Student: The target is a GNAT family acetyltransferase from Rhodobacterales: MLDHHRRQIAFRVIHDTDRAFLRQVYAATREWEFTLTVWPEDEKRDFLQRQFEAQDLHYARAFPGAVRRIITLDGTDIGRLYIDRRDEVLHIIELSLLPAWQRRGIGTDILRSLLNEAHGGKVPVRLKVERTSPALRLYQRHGFRQTGSEGHHLSLEWRPDTRPREL

The starting design is an 87-residue minibinder: MKYYEELIDEIEEAIDNAPGAKPEVIEELFAILRKRGKEALKKIIELAKKEGDEEAKMEIELMAGALFELLIMQDTVDRYAKGEENQ

Where do they meet?

Tutor: Mostly along the binder's third helix. Its F68 sits among target E33, F34, W39 and F47, while its M58 and L62 rest against target A54 and H58. Binder E55, E61 and E69 form salt bridges with target R61, R50 and R30, respectively. From the second helix, I45 and K49 reach target F47 and R50. All structures and outcomes here come from computation, not experiment.

Student: What does E69→K do in the binder?

Tutor: It is predicted to be beneficial. The glutamate pairs with target R30 but lies near two target acids, E33 and E130. Lysine bridges to both and stays against target H152, at the price of a like charge beside R30. This patch seems to suit a positive charge better than a negative one. The mutant becomes the incumbent, the best design so far, on which new edits are made.

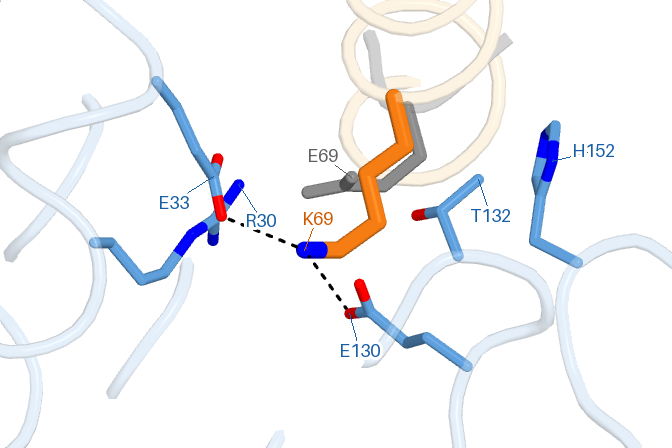
E69→K, with the old side chain gray, the new one orange, and target R30, E33, E130 and H152 blue. The close-ups each come from a single predicted structure, whose polar contacts are dashed; some don't hold up in repeat predictions, and the text doesn't count them.

Student: And E55→M/M58→W/E61→H/A66→T?

Tutor: The calculation strongly disfavors it. The edits remove the acids that pair with target R61 and R50, put a bulky ring where methionine meets target A54, L57 and H58, and enlarge an alanine beside target H152. No reliable bound structure emerges, so lost charge pairing and crowding are only plausible causes.

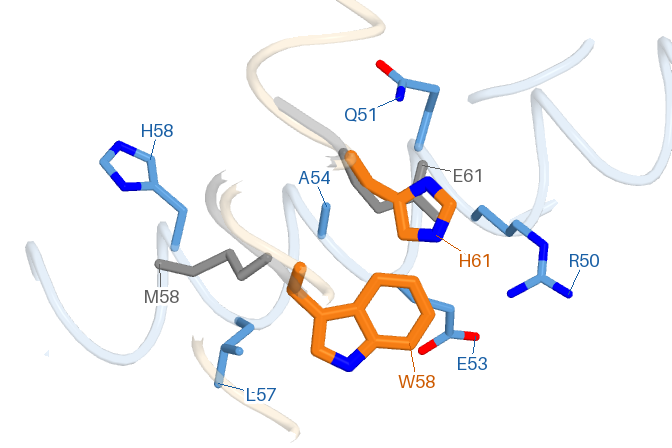
M58→W/E61→H near target R50, Q51, A54, L57 and H58.

Student: What about M58→A?

Tutor: That is predicted to be neutral, so the incumbent stays. Alanine still touches target A54 and L57 but cannot reach H58, and binder K49 and E54 also lose some packing. The long methionine appears dispensable.

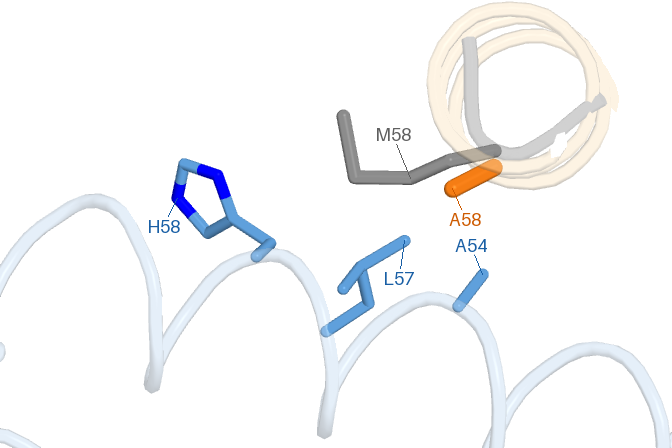
M58→A beside target A54, L57 and H58.

Student: How does M58→E/T76→D fare?

Tutor: It is predicted to be highly deleterious. Binder M58 lies on a partly nonpolar patch around target A54 and L57, while T76 has no lasting contact. Burying a charge on that patch could be costly, and aspartate is a poor helix former, but the modelled complex is too uncertain to confirm either idea.

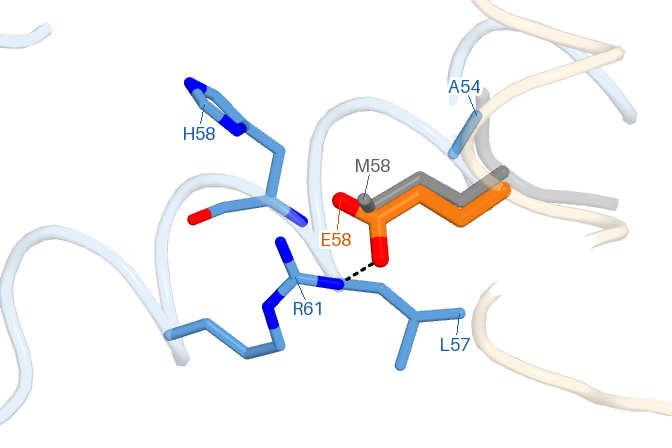
M58→E with target A54, L57, H58 and R61.

Student: And K49→V/K69→F?

Tutor: This pair is strongly disfavored. In the incumbent, K49 bridges to target D46 and leans on R50, while K69 bridges to target E33 and E130. Nonpolar replacements cannot make those bridges, and the binder is no longer placed with confidence. This mutant cannot tell us which edit is responsible.

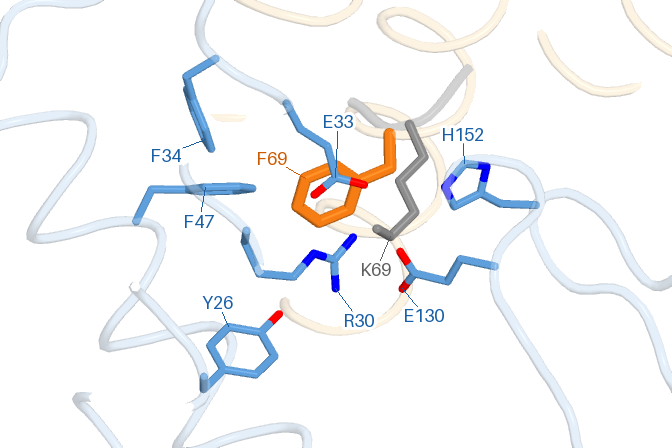
K69→F among target R30, E33, F34, E130 and H152.

Student: What happens with I72→T/R79→Y?

Tutor: The prediction is neutral, and neither edit is kept. Binder I72 rests on target W32 and E33, whereas the smaller threonine only grazes E33. Binder R79 brushes target L36, and tyrosine finds no regular partner. These contacts seem to contribute little here.

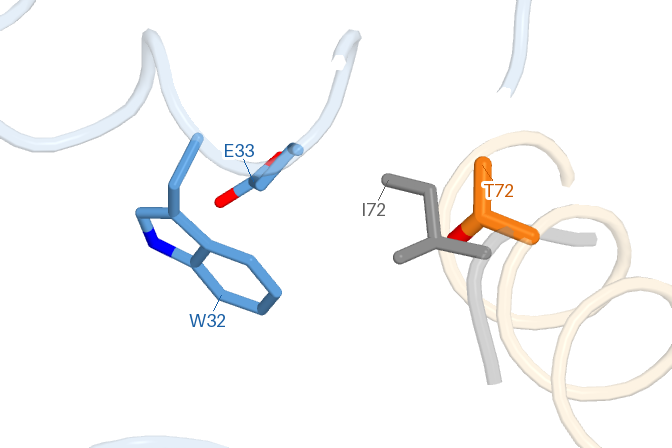
I72→T next to target W32 and E33.

Student: What about M58→A/Q74→M?

Tutor: It is strongly favored by the calculation and becomes the incumbent. Alanine again keeps target A54 and L57 and lets go of H58. Since M58→A alone is neutral on the same background, the gain points to Q74→M, by itself or together with the alanine. Yet neither glutamine nor methionine at 74 consistently touches the target, so the contacts don't explain it. An effect on the binder's own packing is one possibility.

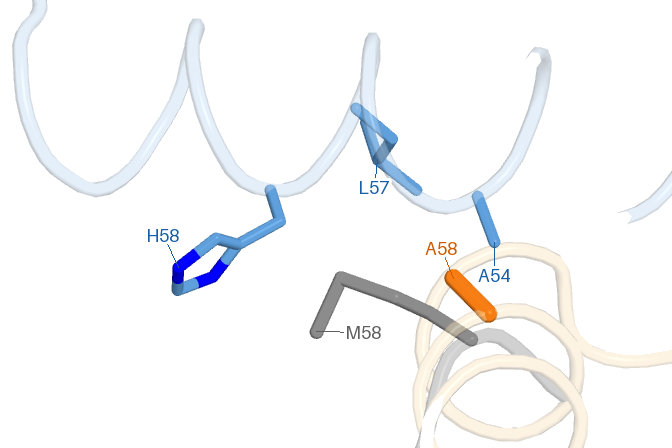
M58→A facing target A54, L57 and H58.

Student: And M63→L?

Tutor: A large deleterious effect is predicted. Binder M63 has no persistent target contact, yet with leucine there is no dependable binding arrangement. The interface offers no explanation; perhaps a branched side chain fits the binder's fold less well than flexible methionine.

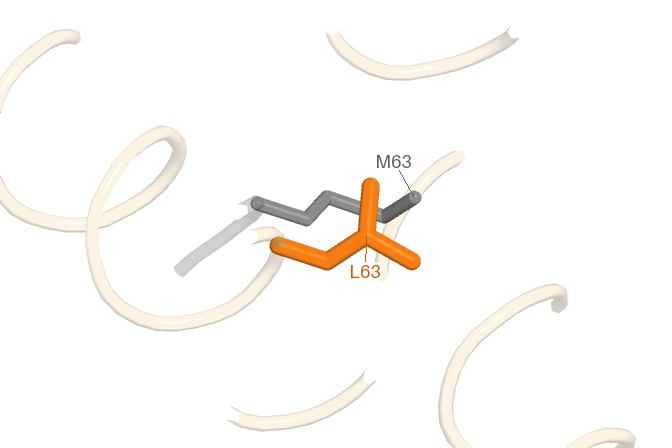
M63→L, with no target residue near enough to draw.

Student: What does M73→H do?

Tutor: It comes out neutral, so methionine stays. Histidine keeps the packing against target R131 and H152 and adds T132. An extra contact need not improve predicted binding.

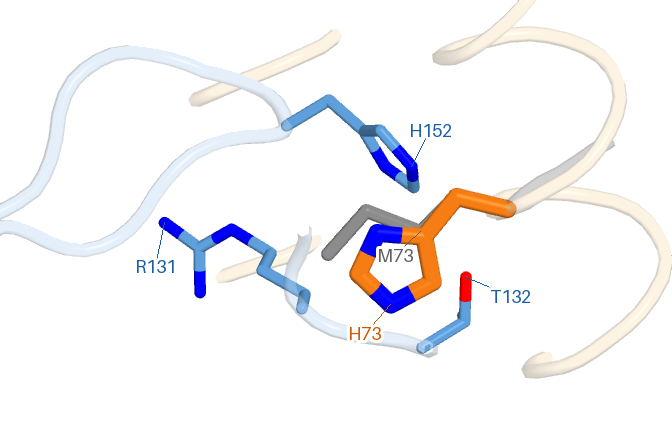
M73→H beside target R131, T132 and H152.

Student: How about E54→D/E61→D/L62→V/F68→R?

Tutor: The calculation heavily disfavors it and yields no trustworthy complex. Arginine puts a charge where binder F68 nestles against target F34, W39 and F47. The other edits shorten side chains: binder E61 pairs with target R50, L62 covers target A54 and H58, and E54 skims target L57. Losing the aromatic packing is a reasonable suspect, but any of the four could contribute.

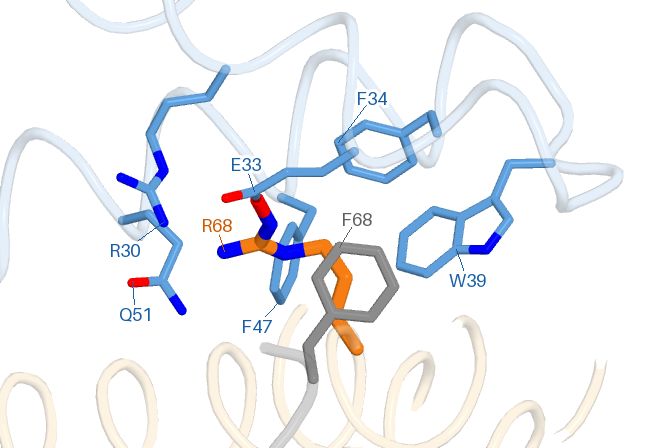
F68→R among target E33, F34, W39 and F47.

Student: And P19→K/M73→H?

Tutor: That is predicted to be neutral and is not carried forward. Position 19, in the binder's first helix, has no regular target partner with either residue. Histidine at 73 now trades target R131 and H152 for T132, again suggesting a tolerant position.

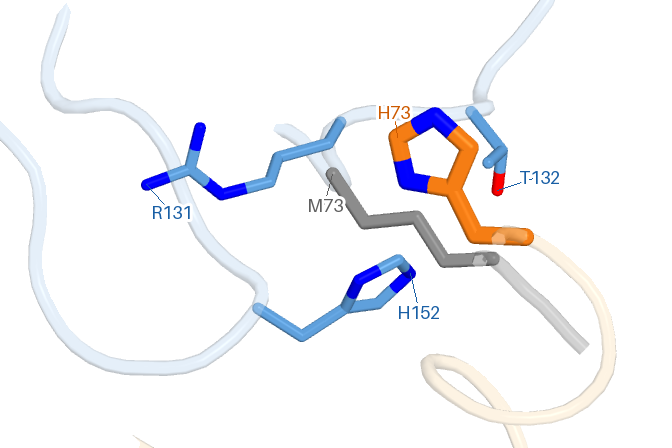
M73→H with target R131, T132 and H152.

Student: What of G65→N/K69→R/L70→T/I72→N?

Tutor: It is predicted to be deleterious, despite new hydrogen bonds from N65 to target R30, T70 to target H152, and N72 to the backbone of target E33. Arginine at 69 keeps the salt bridge to target E33 but not to E130. Position 72 leaves target W32, and binder E12 and M73 lose packing on target G151 and R131, respectively. Polar groups must shed water to pair, so the new bonds may not repay those losses.

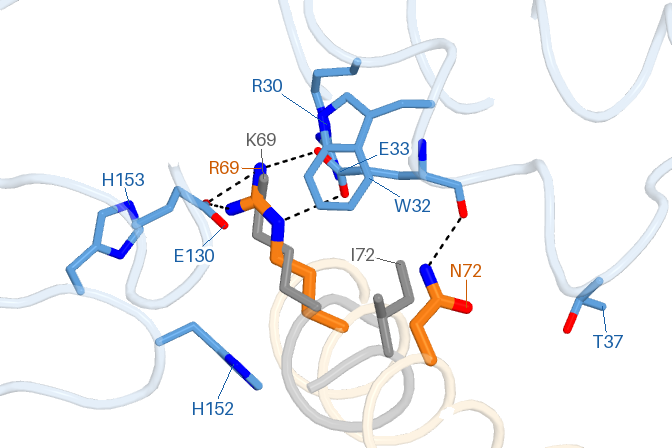
K69→R/I72→N near target R30, W32, E33, E130 and H152.

Student: And K38→R?

Tutor: The calculation finds it neutral, leaving the incumbent unchanged. This second-helix position keeps its positive charge, and neither side chain settles against the target.

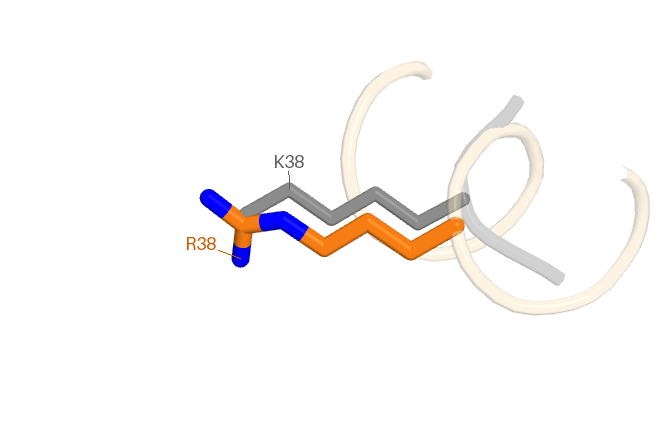
K38→R, with no target residue within drawing range.

Student: How does I26→R/T76→I/Y80→K/G83→E fare?

Tutor: It is favored, and all four edits enter the incumbent. None of the old residues holds a target contact, and of the new ones only I76 does, lying against target W32. Isoleucine offers a nonpolar surface well suited to that ring. Elsewhere, binder E12 gains a salt bridge with target R131, and M73 shifts from target H152 to T132. The W32 contact is a plausible contributor, but no mutant isolates it.

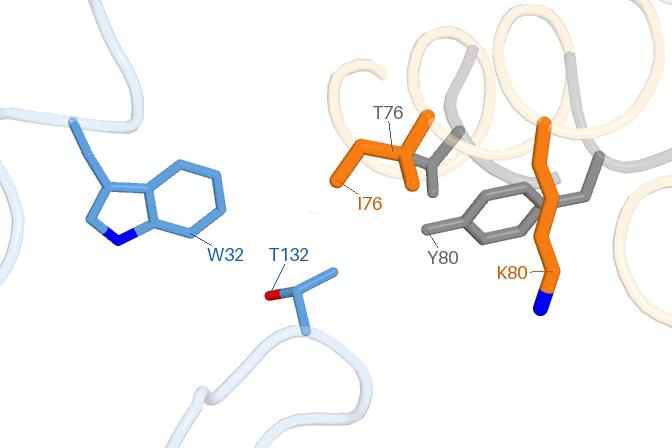
T76→I/Y80→K with target W32 and T132.

Student: What about K69→F by itself?

Tutor: It is predicted to be neutral, so lysine stays. Phenylalanine gives up the bridges to target E33 and E130, but packs against R30, E33 and H152 and removes the like charge beside R30. Neighboring contacts shift too: binder E12 gains a hydrogen bond to target S149, while I72 leaves target W32. Packing may compensate for the lost charge pairs. This casts suspicion on K49→V in the earlier pair, although the background has since changed.

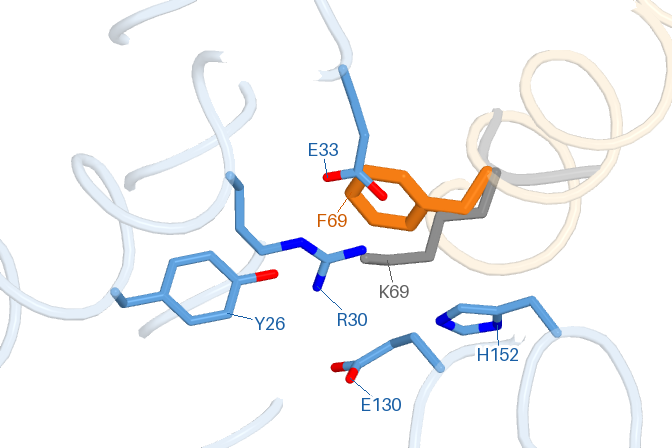
K69→F beside target Y26, R30, E33, E130 and H152.

Student: And K49→R/E61→M?

Tutor: That mutant is disfavored by the calculation. Arginine at 49 leaves target R50 and bridges to D46. Methionine at 61 lies against target F47, R50 and Q51 and keeps the backbone hydrogen bond to Q51, but cannot make glutamate's salt bridge with R50. Binder K57 also ends up near that positive target residue. Leaving it without an acidic partner may outweigh the added packing, though the two edits are not separated.

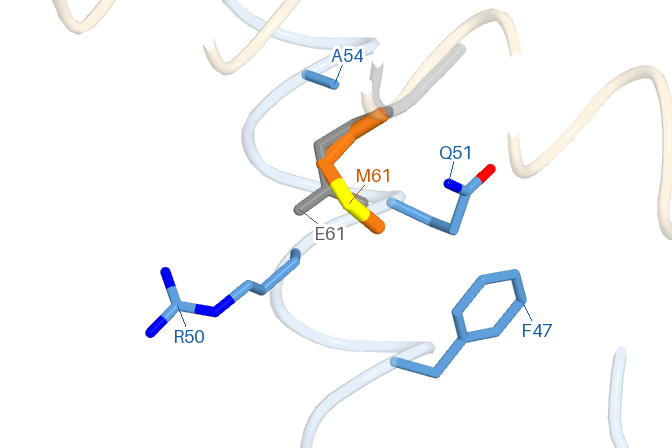
E61→M near target F47, R50, Q51 and A54.

Student: Which design is best overall?

Tutor: The one carrying I26→R/M58→A/E69→K/Q74→M/T76→I/Y80→K/G83→E. It is strongly favored over the start, and its interface is predicted with confidence. Its sequence is: MKYYEELIDEIEEAIDNAPGAKPEVREELFAILRKRGKEALKKIIELAKKEGDEEAKAEIELMAGALFKLLIMMDIVDRKAKEEENQ

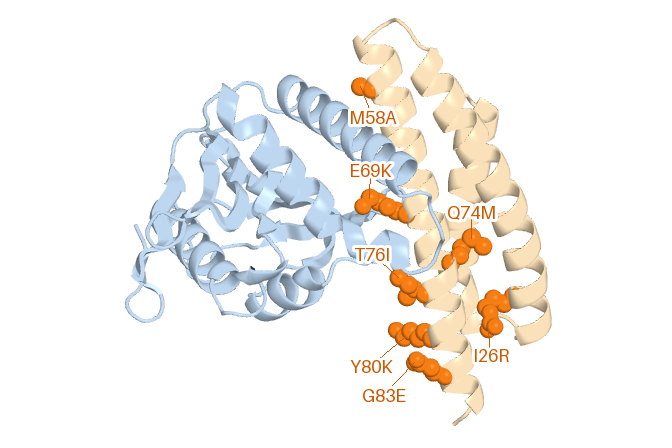
The final complex, with the target pale blue, the binder pale orange, and side chains changed from the start as orange spheres.

Student: So what does this target want from a binder?

Tutor: The predictions favor a helix that lays nonpolar side chains along the target's nonpolar surfaces and matches the nearby charges. Binder F68 meets target F34, W39 and F47, with I45 assisting, while I72 and I76 cover target W32. Binder L62 rests on target A54 and H58, and alanine suffices at 58.

For charge, the favored design has an acid at 61 facing target R50, and E12 and D16 facing target R131. At binder position 69, lysine is favored over glutamate, and phenylalanine does about as well as lysine in the final background. Position 73 accepts methionine or histidine. Away from the contacts, the predictions favor methionine at both 63 and 74.

The things to avoid are inferred from combined edits, so they are less certain: a bulky or acidic residue at 58, valine at 49, a charge at 68, replacing the glutamate at 61, and trading nonpolar packing around 70 and 72 for hydrogen bonds.